The site on this plasmid stabilization system protein from Acidicapsa dinghuensis poses a mixed chemical problem. Its helices present leucine, valine and alanine side chains among arginines and acidic residues, so a binder has to cover nonpolar surface while finding partners for the charges it takes out of water.

The target sequence: MRIRWLRQALRTLDEEATYIAADDKTAARLVVGRILEAVERLSEQPGAGRPGRVPGTRELVVRNTRYILPYRVRGDTIEILRVFHASRRPPKRW

The starting binder, an antibody Fv: VH: DVQLQESGPSLVKPSQTLSLTCSVTGDSLTYVVWSWIRKFPGNRLEYMGFVIYLGFYLYNPSLKSRISITRDTSKNQYYLDLNSVTTEDTATYYCANKSSAYWGQGTLVTVSA VL: DIVLTQSPATLSVTPGNSVSLSCRASQSIDTSLHWYQQKSHESPRLLIKYASSLLSGIPSRFSGSGSGTDFTLSINSVETEDFGMYFCQQSVQFPTTFGGGTKLEIK

Folding the sequences together gives this model.
Amino acid sequence: MRIRWLRQALRTLDEEATYIAADDKTAARLVVGRILEAVERLSEQPGAGRPGRVPGTRELVVRNTRYILPYRVRGDTIEILRVFHASRRPPKRW
Amino acid sequence: DVQLQESGPSLVKPSQTLSLTCSVTGDSLTYVVWSWIRKFPGNRLEYMGFVIYLGFYLYNPSLKSRISITRDTSKNQYYLDLNSVTTEDTATYYCANKSSAYWGQGTLVTVSA
Amino acid sequence: DIVLTQSPATLSVTPGNSVSLSCRASQSIDTSLHWYQQKSHESPRLLIKYASSLLSGIPSRFSGSGSGTDFTLSINSVETEDFGMYFCQQSVQFPTTFGGGTKLEIK
Repeated sequence: MRIRWLRQALRTLDEEATYIAADDKTAARLVVGRILEAVERLSEQPGAGRPGRVPGTRELVVRNTRYILPYRVRGDTIEILRVFHASRRPPKRW
Repeated sequence: DVQLQESGPSLVKPSQTLSLTCSVTGDSLTYVVWSWIRKFPGNRLEYMGFVIYLGFYLYNPSLKSRISITRDTSKNQYYLDLNSVTTEDTATYYCANKSSAYWGQGTLVTVSA
Repeated sequence: DIVLTQSPATLSVTPGNSVSLSCRASQSIDTSLHWYQQKSHESPRLLIKYASSLLSGIPSRFSGSGSGTDFTLSINSVETEDFGMYFCQQSVQFPTTFGGGTKLEIK
């Protein structure tokens, strides 16, 4: 399946990566790498995430990080909605 | 689908900066991660680094501080600058997406006096 | 960095015979191992993702297997168009790294 990053998902990826890198560039490298790998695996296994807390979405927990990837499947495309820190309260919609 | 095309000089003198452009056509939203890979004589491949949407980047530590990858989203282009080159930087340079499913055709850059 | 060791360095084969190419990782990479083919004067072509997932348009005579540290690319009944270089790549850890390659050549 194809991967499409929504603009806000790209923004949150960059913001979280930059936030981590301000204190620990090695940690930022590891976290970004894990997020990007998880998205690539999702193209092979679109059902790997759990049903999302927002209706119509799914959520993938990125192993060895505190991040969740809310996403949805639209035809042959997986849309990445956000890069979301698991300690935050999810919004009513993405 | 996405097409990638490298452009730039084929010959660079030692100590100068090697500068290449990757032009991207097709669905750019699918390819958020812009990367450079090079192949040395003798078939060794090295992943040089990448840049993402708002400018976060990771570079291979083997390149130390010599590398810069930048982008111009209005032109759908991204760039490689490698400064202080030596003959050991002679290689074929490829632009590619992070998944490495889409590669440019490659451009040979020779570093020679 | 994760080192990928490919063997053999060169494999000579008569078309119609089957071959197996090996890639070994210096540490476990689960199934995050990908296979590329590169013919002379061409860019690398992705054949297999995640050890065993064949890309669309790649002939079914190609298959991959393995997990952890030991991986195999198999070509059943090699055709003349299959000669060239084969590389493995790991994607679990930045920088992503490639094996040194196996040259598949006509015997």

Every structure and binding outcome here is a computational prediction, and none comes from an experiment. Numbering runs sequentially along each chain. Binder residues are marked heavy or light, and unmarked ones are the target's.

## Heavy Val32Ala

Heavy Val32Ala leaves predicted affinity about level with the starting design, which remains our reference. The valine rests against the target's Trp5 and Leu10, which alanine hardly reaches. Neighbouring heavy Tyr31 picks up Arg4 and a backbone hydrogen bond with Trp5, which may compensate.

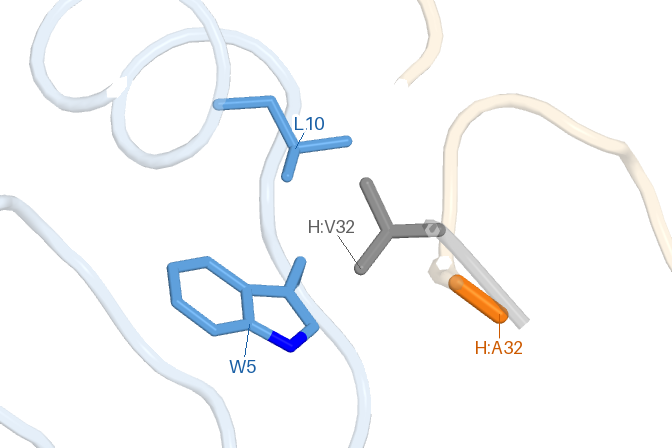
Heavy Val32Ala beside Trp5 and Leu10, with the old side chain gray, the new one orange and target residues blue. Throughout, dashed lines are the polar contacts of just the one model drawn; the text goes by what most predictions agree on, which may be fewer bonds.

## Heavy Thr30Val and Phe50Leu

Pairing heavy Thr30Val with heavy Phe50Leu makes no appreciable difference to the prediction, and neither is kept. Heavy position 30 only grazes the target either way. Leucine gives up the phenylalanine's contacts with target Val32 and Leu36, suggesting that the ring is dispensable here.

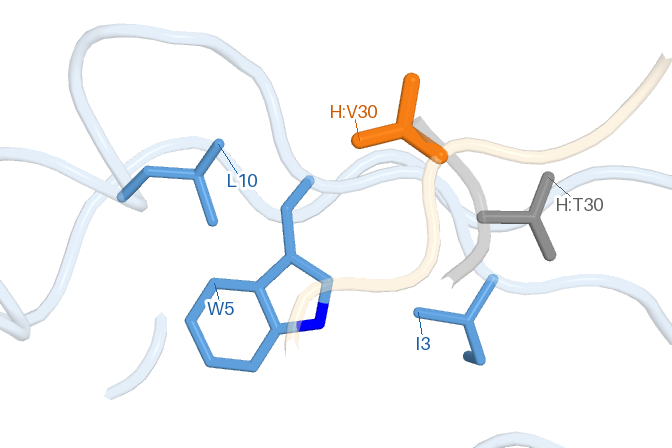
Heavy Thr30Val near target Ile3, Trp5 and Leu10.

## Heavy Tyr53Leu and light Ser91Lys

The mutant carrying heavy Tyr53Leu and light Ser91Lys is predicted to bind worse. Leucine still meets Leu10 but cannot make the tyrosine's hydrogen bond to Arg7. Lysine trades a hydrogen bond to Glu37 for a salt bridge with Glu40. Either lost bond could contribute.

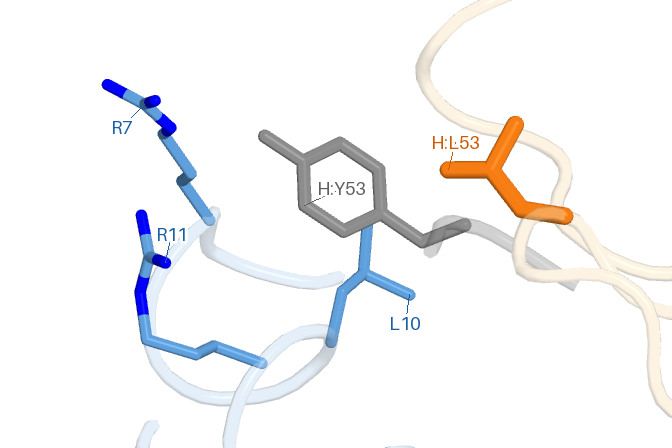
Heavy Tyr53Leu among target Arg7, Leu10 and Arg11.

## Heavy Ile52Leu

With heavy Ile52Leu, predicted affinity rises, and this mutant becomes the reference. Both isomers sit in CDR-H2 against Leu13 and Asp14, so their contacts alone do not explain the gain. Moving the branch away from the backbone may let the loop settle better, and heavy Tyr53 now reaches Arg11.

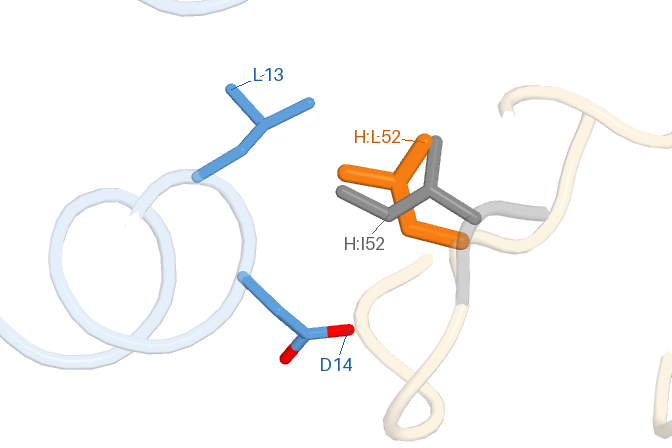
Heavy Ile52Leu against target Leu13 and Asp14.

## Heavy Phe56Gly and light Tyr50Ser

Together, heavy Phe56Gly and light Tyr50Ser come out far behind in the prediction. In the reference, the phenylalanine covers target Ala17, Ala28 and Val32, while the tyrosine lies across Glu37, Glu40, Arg41 and Glu44. The mutant cannot be placed reliably on the target, plausibly because each chain loses a broad contact surface.

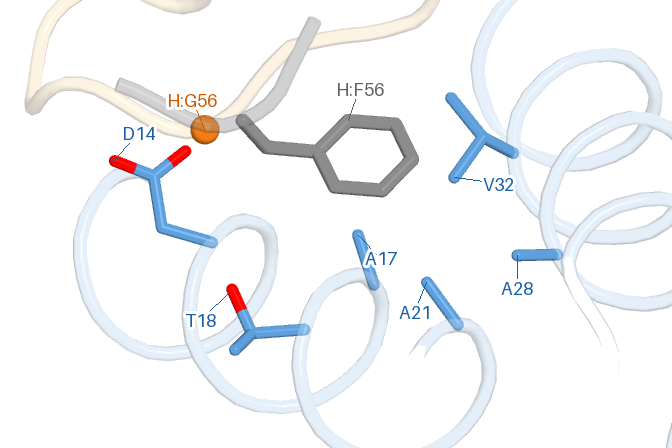
Heavy Phe56Gly with target Asp14, Ala17, Ala28 and Val32.

## Heavy Phe56Tyr and light Phe94Leu

Heavy Phe56Tyr with light Phe94Leu is predicted to bind better, and both swaps join the reference. Tyrosine keeps a ring on target Ala17 and Val32, along with the backbone hydrogen bond to Asp14. In CDR-L3, where phenylalanine leans on Arg29, leucine makes a backbone hydrogen bond to it and touches target Val32 and Gly33. Heavy Leu29 also gains a backbone pairing with Trp5. The credit cannot be divided between the swaps.

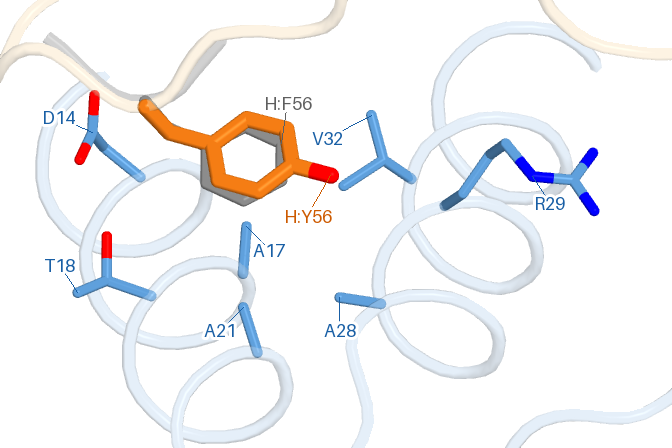
Heavy Phe56Tyr beside target Asp14, Ala17 and Val32.

## Heavy Leu52Arg and Ser99Thr

Predicted affinity falls steeply with heavy Leu52Arg and heavy Ser99Thr. No trustworthy bound arrangement emerges. The serine only brushes Glu40, whereas the leucine sits on Leu13, so a long, charged arginine at that nonpolar spot is the likelier cause, though it is not tested alone.

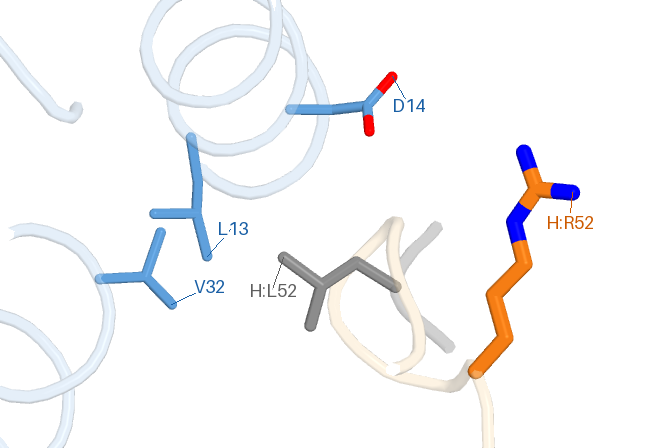
Heavy Leu52Arg with target Leu13, Asp14 and Val32.

## Heavy Tyr56Asn and light Lys49Tyr

Combining heavy Tyr56Asn and light Lys49Tyr gives a mutant predicted to bind much worse. Asparagine hydrogen-bonds to Asp14 and Thr18 but abandons target Ala17 and Val32. In the light framework, tyrosine still contacts Glu44, but the lysine's salt bridges to Glu40 and Glu44 disappear. The new hydrogen bonds apparently cannot repay the lost packing and charge pairing.

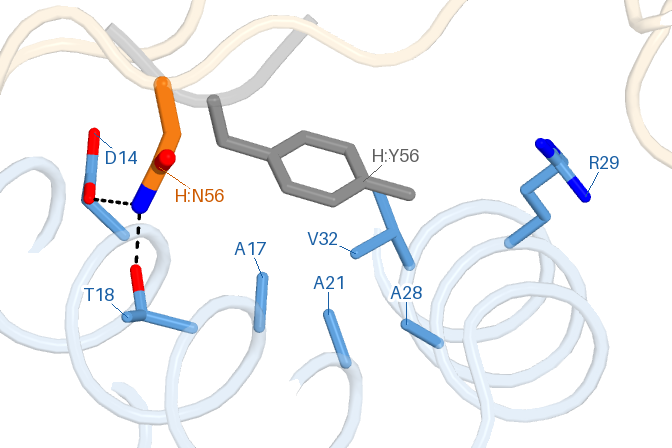
Heavy Tyr56Asn near target Asp14, Ala17, Thr18 and Val32.

## Heavy Val33Ala and light Tyr50His

Heavy Val33Ala plus light Tyr50His comes out ahead in the prediction and becomes the reference. Histidine keeps the hydrogen bond to Glu37 and adds one to Glu44, so a compact polar ring may suit this acidic stretch. Alanine largely withdraws from Leu36, but heavy Val32 takes up that contact. Either swap, or both, could be responsible.

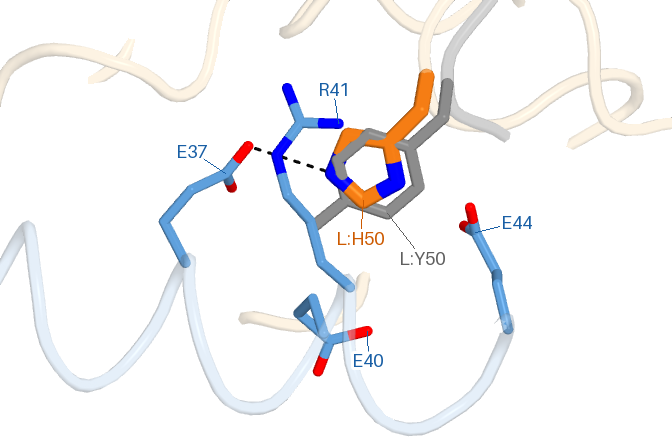
Light Tyr50His facing target Glu37, Glu40, Arg41 and Glu44.

## Heavy Lys98Tyr

Predicted binding holds steady with heavy Lys98Tyr, so the lysine stays. Both side chains reach from CDR-H3 to Leu36, and the lysine's hydrocarbon stem seems to serve as well as a ring.

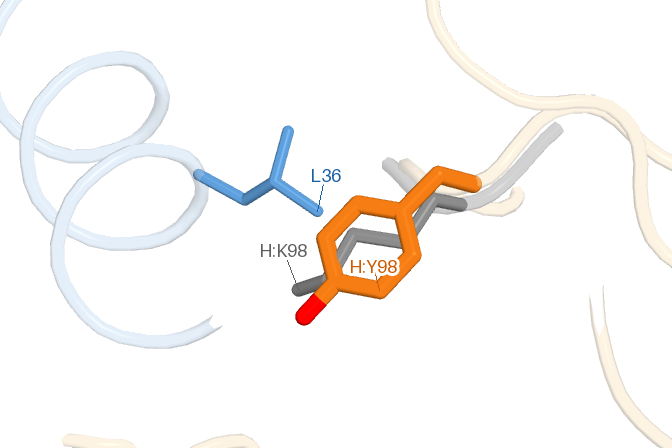
Heavy Lys98Tyr next to target Leu36.

## Heavy Leu52Ile and light Ser91Gly

When heavy Leu52Ile accompanies light Ser91Gly, predicted affinity falls sharply. Isoleucine holds Leu13 but loses Asp14, and heavy Tyr53 loses its backbone bond to that aspartate. Glycine removes the serine's hydrogen bond to Glu37. The result fits the earlier preference for leucine, although both swaps may carry a cost.

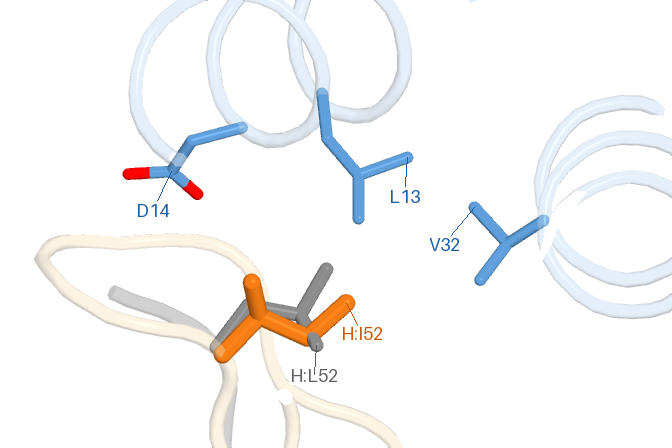
Heavy Leu52Ile beside target Leu13, Asp14 and Val32.

## Heavy Val32Ala and light His50Tyr

Heavy Val32Ala with light His50Tyr lands far behind the reference in the prediction. Alanine keeps Trp5 but lets go of Leu10 and Leu36, and tyrosine lacks the histidine's bond to Glu44. The same alanine is tolerated in the starting design, but with heavy position 33 already trimmed, the valine may matter more. The reversal to tyrosine prevents a clean test.

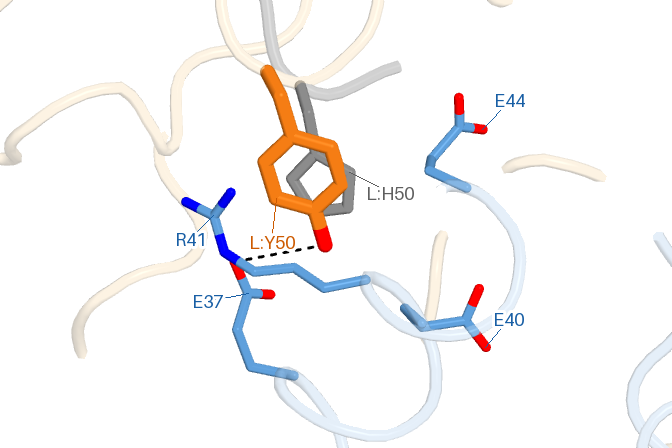
Light His50Tyr among target Glu37, Glu40, Arg41 and Glu44.

## Heavy Tyr56Arg

On its own, heavy Tyr56Arg is predicted to bind far worse. Arginine finds no lasting contact in place of the tyrosine's hold on target Asp14, Ala17, Ala28 and Val32, and the binder shifts. This single swap is the clearest hint that the patch favors an aromatic ring.

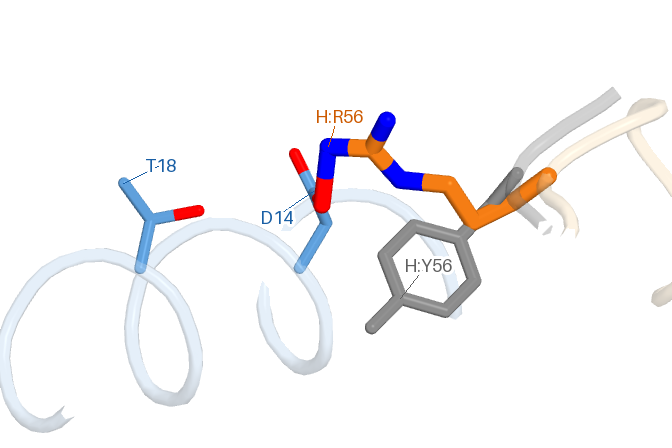
Heavy Tyr56Arg near target Asp14 and Thr18, with the old binder laid onto the new pose.

## Heavy Leu54Glu and Leu58Phe

Predicted affinity falls with heavy Leu54Glu and heavy Leu58Phe. Glutamate forms a salt bridge with Arg7 but forfeits the leucine's contacts with Arg11, Asp14 and Glu15, while heavy position 58 stays on Arg29. The binder moves, and heavy Val32 loses its packing. Repulsion from Asp14 and Glu15 is one possible explanation.

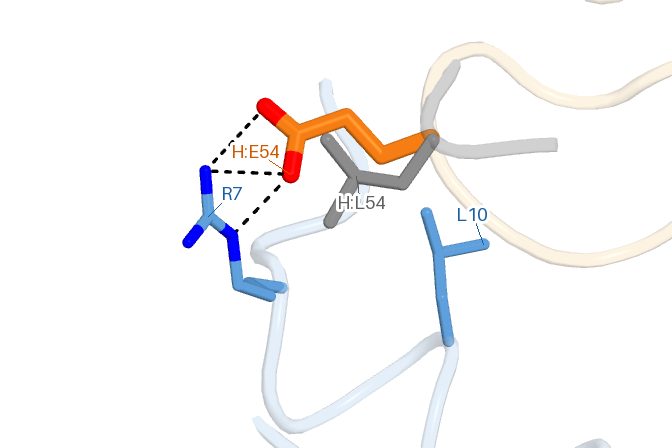
Heavy Leu54Glu near target Arg7 and Leu10, with the old binder superimposed on the new pose.

## Heavy Leu29Tyr and Lys98Leu

Heavy Leu29Tyr with heavy Lys98Leu roughly ties the reference in the prediction and is not kept. Tyrosine preserves the backbone pairing with Trp5 and adds a hydrogen bond to Arg7, while the new leucine fails to hold Leu36. These changes may cancel, or both may be minor.

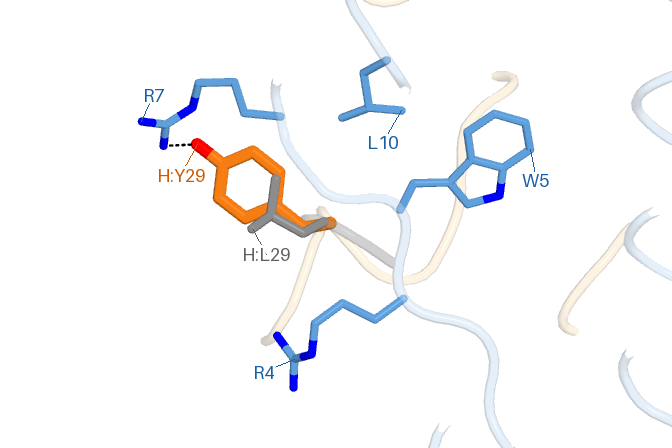
Heavy Leu29Tyr with target Arg4, Trp5, Arg7 and Leu10.

## What the target wants

The best design carries heavy Val33Ala, Ile52Leu and Phe56Tyr with light Tyr50His and Phe94Leu, and is predicted to bind far better than the start.

Its sequence: VH: DVQLQESGPSLVKPSQTLSLTCSVTGDSLTYVAWSWIRKFPGNRLEYMGFVLYLGYYLYNPSLKSRISITRDTSKNQYYLDLNSVTTEDTATYYCANKSSAYWGQGTLVTVSA VL: DIVLTQSPATLSVTPGNSVSLSCRASQSIDTSLHWYQQKSHESPRLLIKHASSLLSGIPSRFSGSGSGTDFTLSINSVETEDFGMYFCQQSVQLPTTFGGGTKLEIK

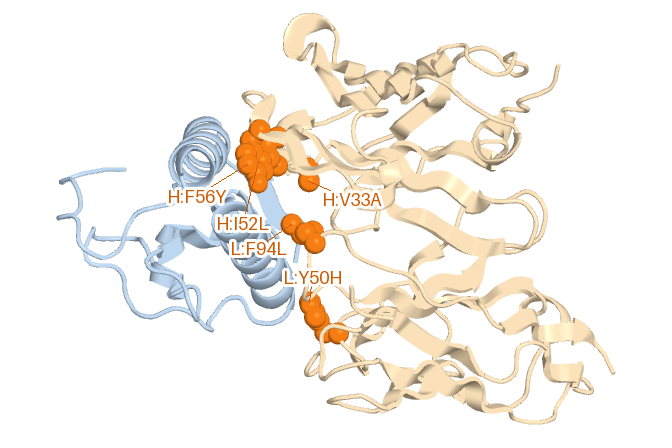
The final complex, with the target pale blue, the binder pale orange and side chains that differ from the start as orange spheres.

The predictions favor a CDR-H2 that packs with uncharged side chains and meets Asp14 with backbone hydrogen bonds. That means leucine at heavy 52 against Leu13, tyrosine at heavy 53, leucine at heavy 54, and an aromatic ring at heavy 56 over target Ala17, Ala28 and Val32. Heavy Val32 and light Leu94 extend the nonpolar cover.

Along the charged stretch from Glu37 to Glu44, they favor polar partners: light Lys49, light His50 and light Ser91, although each was varied only alongside another swap. Heavy positions 29, 30, 50 and 98 appear more forgiving.

The changes to avoid, as modelled, are charges at heavy 52, 54 or 56 and small residues in place of the rings at heavy 56 and light 50. A new salt bridge or hydrogen bond does not reliably raise predicted affinity when existing packing is lost to make it.